Interviewer: A lysine on a target helix sits between two acidic side chains of our nanobody. The target is NADH-quinone oxidoreductase subunit F from Spirochaetales.

Its sequence is: MKIEVCVGSSCHVKGGQDVLNLLKKSINKNGLEDKVTLAGTTCLGQCKSDGVNMRIDGNVVTGVTEAGFNEFFKSNVLVPLGK

The starting nanobody is: QVQLVESGGGLVQAGDSLRLSCAASGRTDILLASGWFRQALGKEREFVAVIEWIDGSTYYTDSVKGRFTISRDNAKNTVYLQMNSLKPEDTAVYYCARSTELNRSGYGRESFYQYWGQGTQVTVSS

The two are predicted to dock like this:
Amino acid sequence: MKIEVCVGSSCHVKGGQDVLNLLKKSINKNGLEDKVTLAGTTCLGQCKSDGVNMRIDGNVVTGVTEAGFNEFFKSNVLVPLGK
Amino acid sequence: QVQLVESGGGLVQAGDSLRLSCAASGRTDILLASGWFRQALGKEREFVAVIEWIDGSTYYTDSVKGRFTISRDNAKNTVYLQMNSLKPEDTAVYYCARSTELNRSGYGRESFYQYWGQGTQVTVSS
Repeated sequence: MKIEVCVGSSCHVKGGQDVLNLLKKSINKNGLEDKVTLAGTTCLGQCKSDGVNMRIDGNVVTGVTEAGFNEFFKSNVLVPLGK
Repeated sequence: QVQLVESGGGLVQAGDSLRLSCAASGRTDILLASGWFRQALGKEREFVAVIEWIDGSTYYTDSVKGRFTISRDNAKNTVYLQMNSLKPEDTAVYYCARSTELNRSGYGRESFYQYWGQGTQVTVSS
């Protein structure tokens, strides 16, 4: 599984580094380091006012926040990886 | 584009210390891992160390653990390799490498890194 988090400045990305850090911590906590690759990327064409945008195996996911992170991680990372 | 410039190589005696620097310029905001490789004469290039940019986690090849320390300066976009207790077998060209990815199983592979420096020679005499 590859997760490309928008960390570039071109869409005024908000909290991209914070969400990336949460992803890294949660991947480590669940023993998924060998199954998930994290990457930085630039603008995904989703310049919205809220949340962090990313691609998960090429599929765009928008609006990820710290508050919604746990539900996002469960639905988009744990369940697809059989956890 | 990303440009990497190494410095700090040289000729030293066994037991000495040396500090390598690698400064990055250009589009550095997408770089998530920073590493060092080395290539001794007649050998394949091998992994030495990596630091994860987001939180500073480090990983080392076994032969340098306890002797080498990788570190970073976020403000200068610079990574360092502090090499202590140098041995003749540490003699190599040292390469800085950067990746846009974090994947612990990938750090030892050259293909994981998209950007490379020119290399700096380190020679350790007995």

Designer: That is the target's Lys24, numbering sequentially along each chain. All structures and outcomes here are computed, not measured. Mutated residues always belong to the binder, and the partners they touch to the target. Each trial starts from the incumbent, the best design so far.

Interviewer: In CDR3, Arg104 grazes Glu33. Does arginine 104 to lysine improve binding?

Designer: No, predicted binding stays about the same, so arginine remains. Lysine keeps the charge but finds no steady partner.

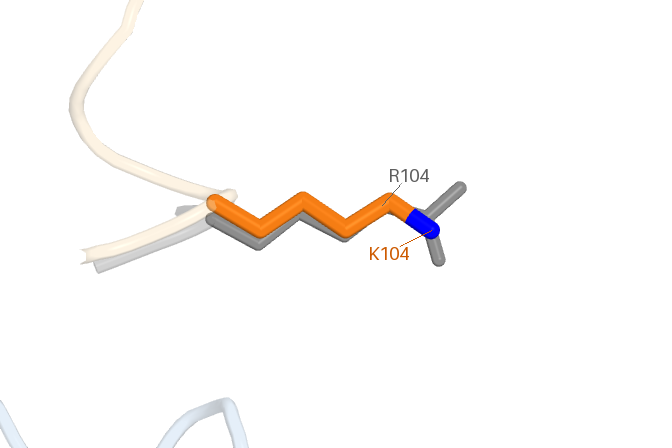
Arginine 104 to lysine, with old side chains gray, new ones orange and target residues blue when close enough to draw. Dashes in these pictures mark polar contacts in a single prediction; only those that persist from model to model count as bonds in the text.

Interviewer: Glu52 pairs with Lys24, Glu101 pairs with Lys2 and touches Thr37, and Leu102 meets Leu38 through packing and a backbone hydrogen bond. Will glutamate 52 to histidine, glutamate 101 to leucine and leucine 102 to glutamine strengthen engagement?

Designer: No, it is predicted to be far weaker, with no reliable pose. Removing two salt-bridging acids and a hydrophobic side chain probably costs too much.

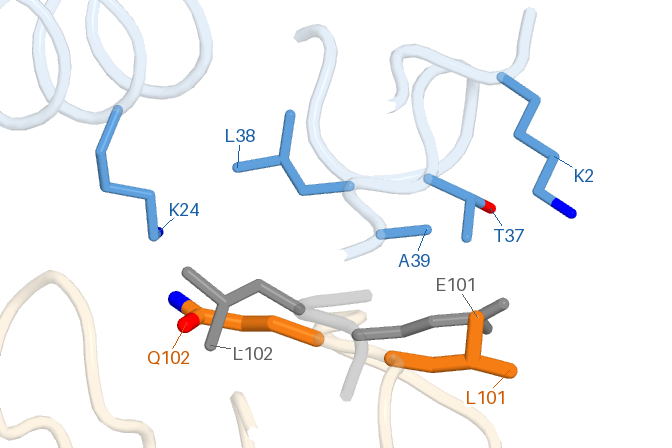
Leucine 102 to glutamine and glutamate 101 to leucine, near target Lys2 and Leu38.

Interviewer: Asp55 also forms a salt bridge with Lys24. Do aspartate 55 to glutamine, glutamate 101 to tyrosine and leucine 102 to methionine help or hurt?

Designer: They hurt predicted binding, and the placement is uncertain. Methionine stays hydrophobic, so I suspect the lost charges, though nothing isolates them.

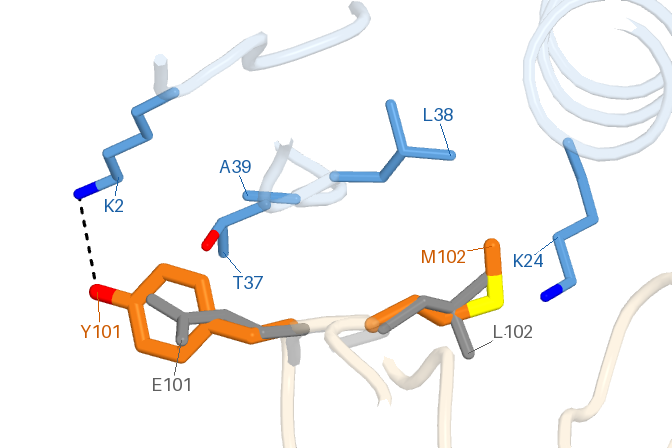
Glutamate 101 to tyrosine and leucine 102 to methionine, near target Lys2 and Leu38.

Interviewer: Leu31 in CDR1 has no steady contact. Would you expect leucine 31 to isoleucine to help?

Designer: No, modelled engagement seems unaffected. Isoleucine finds no partner either, and the starting design stands.

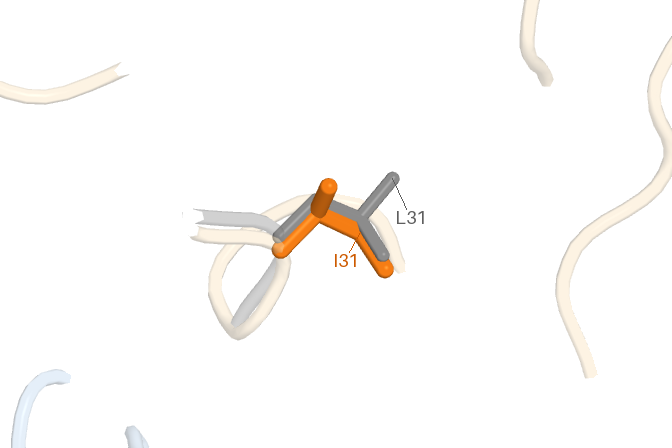
Leucine 31 to isoleucine.

Interviewer: Trp53 and Gly106 also lack steady contacts. Does combining leucine 31 to isoleucine, tryptophan 53 to leucine and glycine 106 to tyrosine improve or spoil binding?

Designer: It improves predicted binding, and all three carry forward. Tyr106 brushes Thr37, and the binder's Ser105 gains a hydrogen bond to Asp34. Replacing flexible glycine may steady CDR3, but the credit belongs to the group.

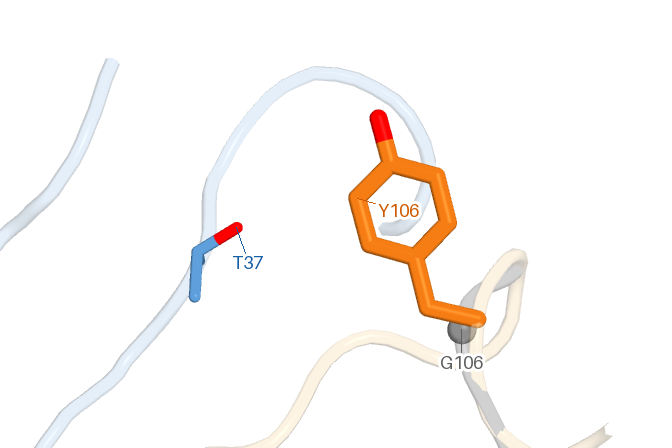
Glycine 106 to tyrosine, beside target Thr37.

Interviewer: Leu32 rests against Leu20 and Ala39, Leu102 holds Leu38, and Asn103 hydrogen-bonds to Thr37. Do leucine 32 to tyrosine, leucine 102 to histidine and asparagine 103 to threonine make it bind better?

Designer: No, computed binding is far worse, and no dependable pose emerges. Polar rings may fit this hydrophobic patch poorly.

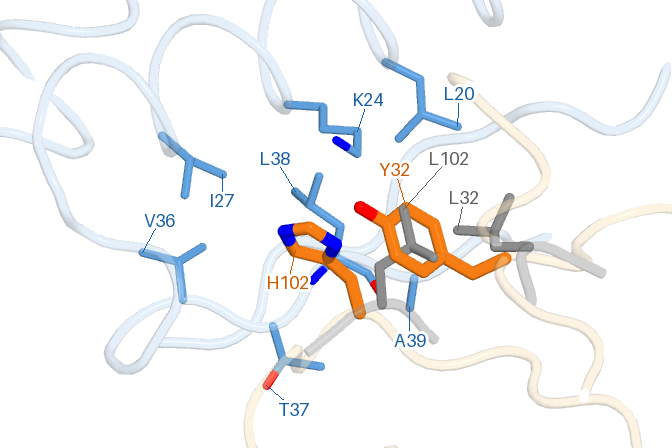
Leucine 32 to tyrosine and leucine 102 to histidine, overlaid on the earlier pose near target Leu20 and Leu38.

Interviewer: In CDR2, Ile54 touches Leu20 and Asn21, while Glu52 and Asp55 hold Lys24. Will glutamate 52 to phenylalanine, isoleucine 54 to threonine and aspartate 55 to glutamate tighten the grip?

Designer: No, the predicted grip is much weaker and the pose unresolved. Losing an acid and some hydrophobic surface plausibly loosens CDR2 from the helix.

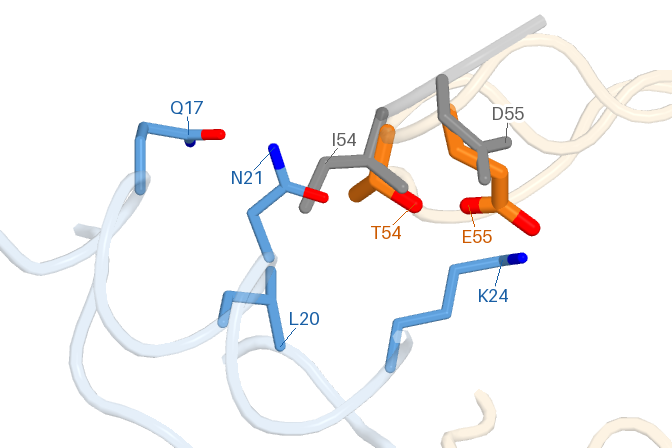
Isoleucine 54 to threonine and aspartate 55 to glutamate, overlaid on the earlier pose near target Leu20, Asn21 and Lys24.

Interviewer: Thr100 shares a backbone hydrogen bond with Gly40. Does threonine 100 to tyrosine help or hurt?

Designer: Neither, in the prediction. The bond survives, presumably because it needs no particular side chain.

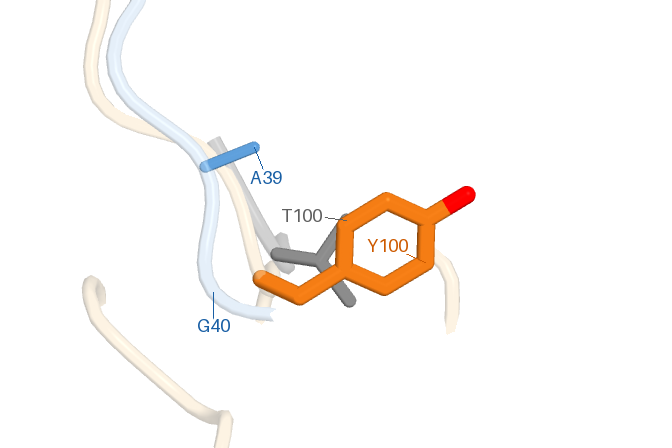
Threonine 100 to tyrosine, near target Ala39 and Gly40.

Interviewer: Arg27 in CDR1 leans on Thr42. Should arginine 27 to proline help?

Designer: No, predicted engagement seems unchanged. The contact disappears, suggesting that it contributes little.

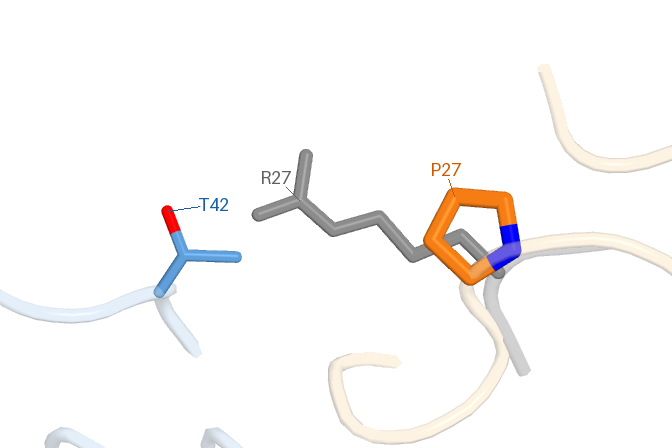
Arginine 27 to proline, beside target Thr42.

Interviewer: Ile30 touches Gly40 and Thr41, Leu32 covers Leu20 and Ala39, and Glu101 pairs with Lys2. Do isoleucine 30 to phenylalanine, leucine 32 to valine and glutamate 101 to methionine improve or spoil binding?

Designer: Together they spoil predicted binding. Phe30 meets Gly40 and Thr42, Val32 only skims Leu20 and Gly40, and Met101 retains Thr37. The missing salt bridge is one likely cause.

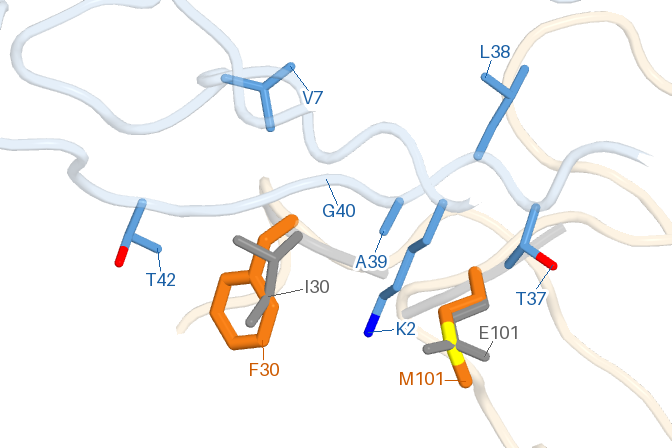
Isoleucine 30 to phenylalanine and glutamate 101 to methionine, near target Lys2, Thr37 and Gly40.

Interviewer: With those same starting contacts, and Leu102 on Leu38, do leucine 32 to tyrosine, glutamate 101 to aspartate and leucine 102 to lysine raise binding?

Designer: No, expected binding falls sharply, with no trustworthy pose. Aspartate may be too short to reach Lys2, and Lys102 would bring positive charge near the target's Lys24.

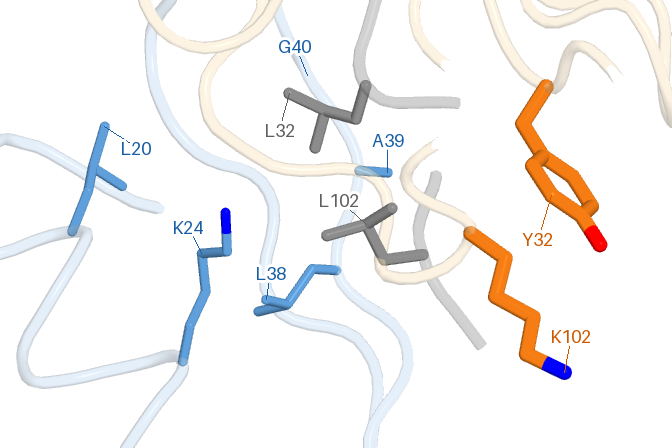
Leucine 102 to lysine and leucine 32 to tyrosine, near target Leu20, Lys24 and Leu38.

Interviewer: Asp29 skims Val7, Gly8, Ser9 and Gln17, Glu101 holds Lys2, and Ser105 bonds to Asp34. Will aspartate 29 to serine, glutamate 101 to leucine and serine 105 to proline strengthen engagement?

Designer: No, modelled engagement weakens. Ser29 grazes Val7, Leu101 lies against Thr37 and Ala39, and Pro105 against Asp34. Packing apparently cannot replace the salt bridge and hydrogen bond.

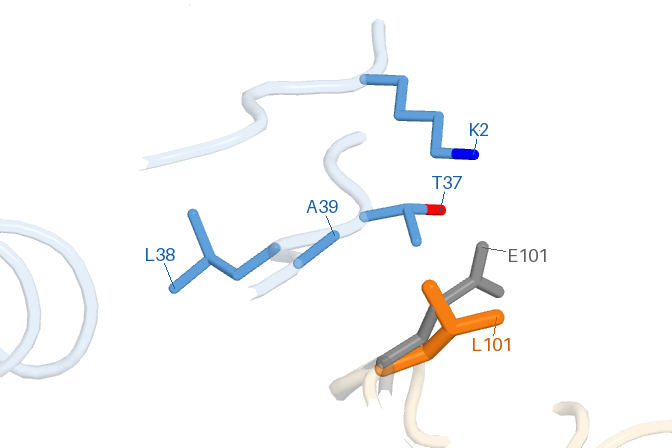
Glutamate 101 to leucine, near target Lys2, Thr37 and Ala39.

Interviewer: Ile30 still touches Gly40 and Thr41, Thr100 bonds to Gly40, and Arg104 grazes Glu33. Do isoleucine 30 to methionine, threonine 100 to leucine and arginine 104 to lysine help or hurt?

Designer: They help predicted binding greatly, making a new incumbent. Met30 adds Val7, while Leu100 loses the backbone bond and only brushes the target strand. Lys104 bonds backbone to backbone with Glu33 and nestles against Glu33 and Asp34, acids that suit its charge.

Elsewhere in the binder, Asp55 trades its salt bridge for a hydrogen bond to Asn28, Leu102 reaches Lys24, Ser105 switches to Asp34's backbone, and Leu32 leaves Leu20. Since Lys104 alone makes no difference in the starting design, the gain probably depends on the combination.

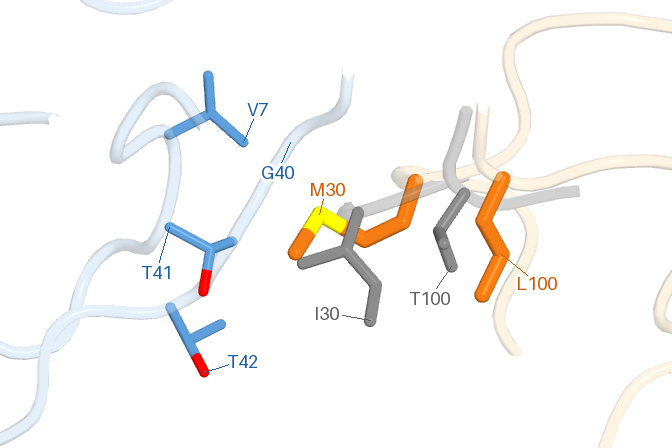
Isoleucine 30 to methionine and threonine 100 to leucine, near target Val7, Gly40 and Thr41.

Interviewer: Ser111 in CDR3 has no steady partner. Would you expect serine 111 to glutamate to help?

Designer: No, computed engagement seems unaffected, probably because glutamate also stays clear of the target.

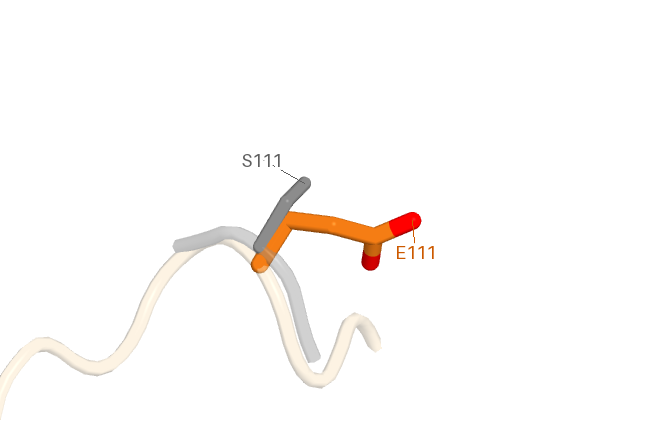
Serine 111 to glutamate.

Interviewer: Leu102 now sits against Lys24 and Leu38. Does leucine 102 to glycine improve or spoil binding?

Designer: It badly spoils predicted binding. The backbone bond to Leu38 survives, and the binder's Leu32 and Asn103 pick up Leu38 and Val36 respectively. This lone mutation points to leucine's packing as important, though glycine may also loosen the loop.

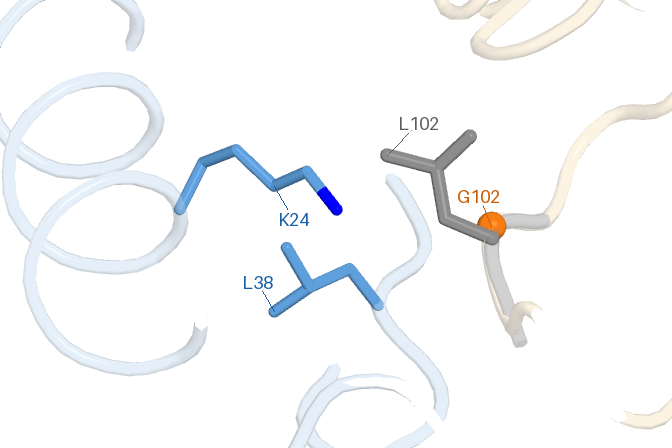
Leucine 102 to glycine, beside target Lys24 and Leu38.

Interviewer: Leu100 brushes the strand, Glu101 pairs with Lys2, and Lys104 holds Glu33 and Asp34. Do leucine 100 to phenylalanine, glutamate 101 to lysine and lysine 104 to arginine make it bind better?

Designer: No, it is predicted to bind far worse. Phe100 meets Ala39 and restores the Gly40 bond, but Lys101 keeps only Thr37, and Arg104 scarcely reaches Glu33. Charge reversal beside Lys2 and a looser hold on the acidic loop may both contribute.

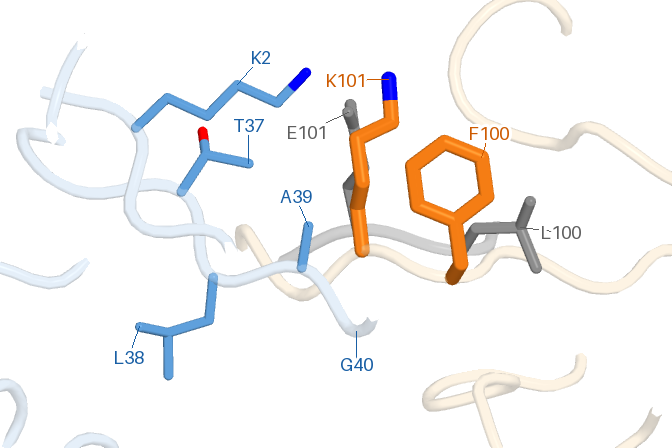
Glutamate 101 to lysine and leucine 100 to phenylalanine, near target Lys2, Thr37 and Ala39.

Interviewer: Glu52 pairs with Lys24. Will glutamate 52 to aspartate engage the target more strongly?

Designer: No, about as strongly in the prediction, so glutamate stays. The shorter acid keeps the salt bridge and the binder's Asp55 regains its own, suggesting that charge matters more than length at 52.

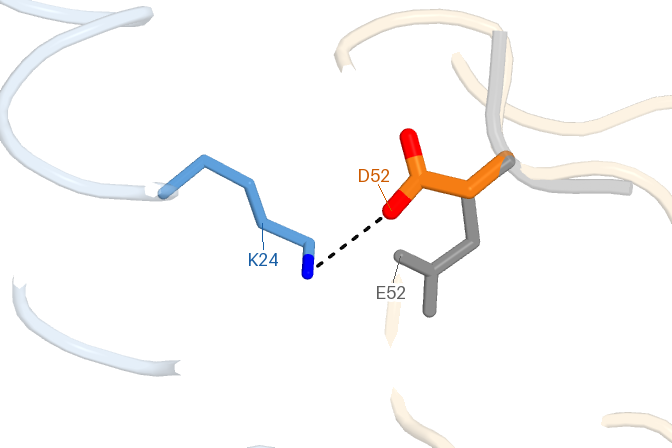
Glutamate 52 to aspartate, beside target Lys24.

Interviewer: Leu32 rests on Ala39. Does leucine 32 to valine alone help or hurt?

Designer: It helps predicted binding and joins the incumbent. Val32 has no steady contact, but neighbouring Ile31 now settles onto Leu20, Leu38 and Ala39, while Met30 leaves Gly40 and Thr41. The smaller side chain seemingly lets CDR1 reseat on the hydrophobic patch.

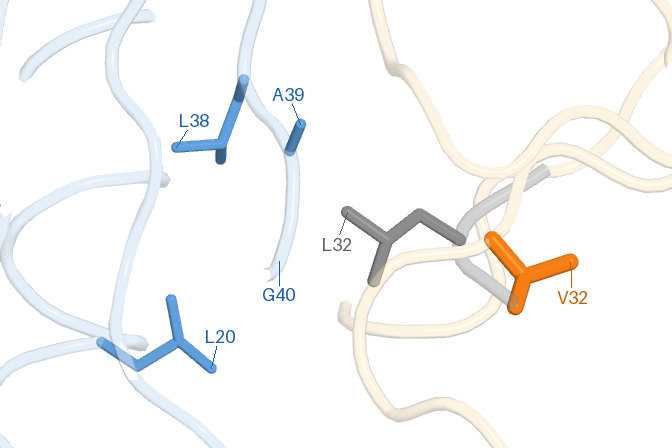
Leucine 32 to valine, near target Leu20, Leu38 and Ala39.

Interviewer: Ile31 covers that patch, Asp55 now bonds to both Lys24 and Asn28, and Ser105 to Asp34's backbone. Do isoleucine 31 to proline, aspartate 55 to glutamate and serine 105 to arginine improve or spoil binding?

Designer: They severely spoil expected binding, leaving no convincing pose. Proline may distort CDR1, and the longer side chains may disrupt close hydrogen bonds.

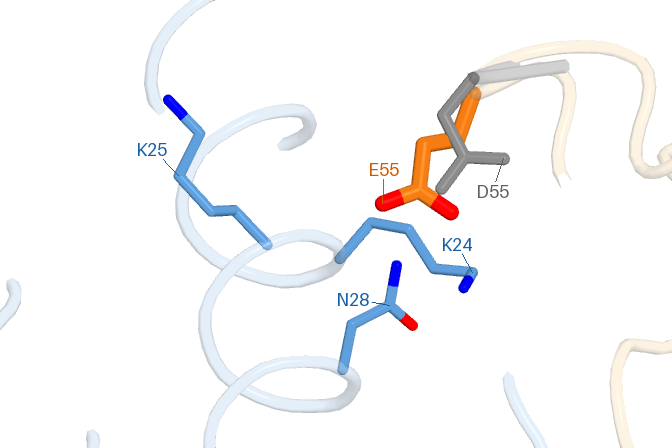
Aspartate 55 to glutamate, overlaid on the earlier pose near target Lys24, Lys25 and Asn28.

Interviewer: Which design is best overall?

Designer: The one carrying Met30, Ile31, Val32, Leu53, Leu100, Lys104 and Tyr106. It is predicted to bind far better than the start, with a confidently modelled interface.

Its sequence is: QVQLVESGGGLVQAGDSLRLSCAASGRTDMIVASGWFRQALGKEREFVAVIELIDGSTYYTDSVKGRFTISRDNAKNTVYLQMNSLKPEDTAVYYCARSLELNKSYYGRESFYQYWGQGTQVTVSS

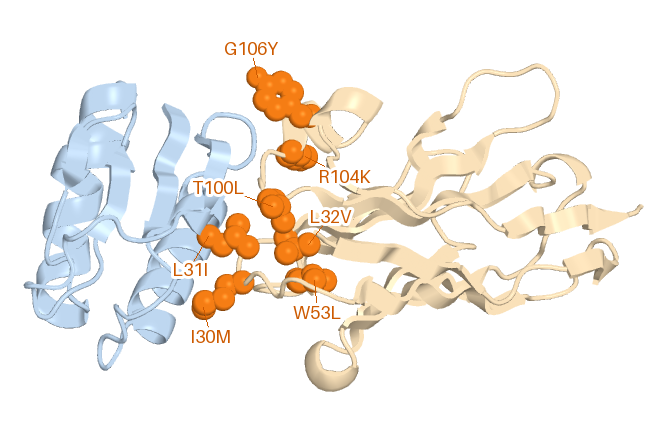
The final complex, target pale blue and binder pale orange, with changed side chains as orange spheres.

Interviewer: What does this target want from a binder?

Designer: The predictions favor acids at binder positions 52 and 55 for Lys24, and glutamate at 101 for Lys2. They favor aliphatic side chains at 30, 31, 54 and 102 over the surface around Val7, Leu20, Leu38 and Ala39, with the clearest evidence for Leu102. The binder's Asn103, Lys104 and Ser105 add hydrogen bonds to Thr37, Glu33 and Asp34, and a modest valine at 32 appears to leave Ile31 room.

They argue against glycine at 102. Polar residues there, tyrosine at 32, glutamate at 55 and removing the interface acids also look unfavorable, although that evidence comes only from combined mutations.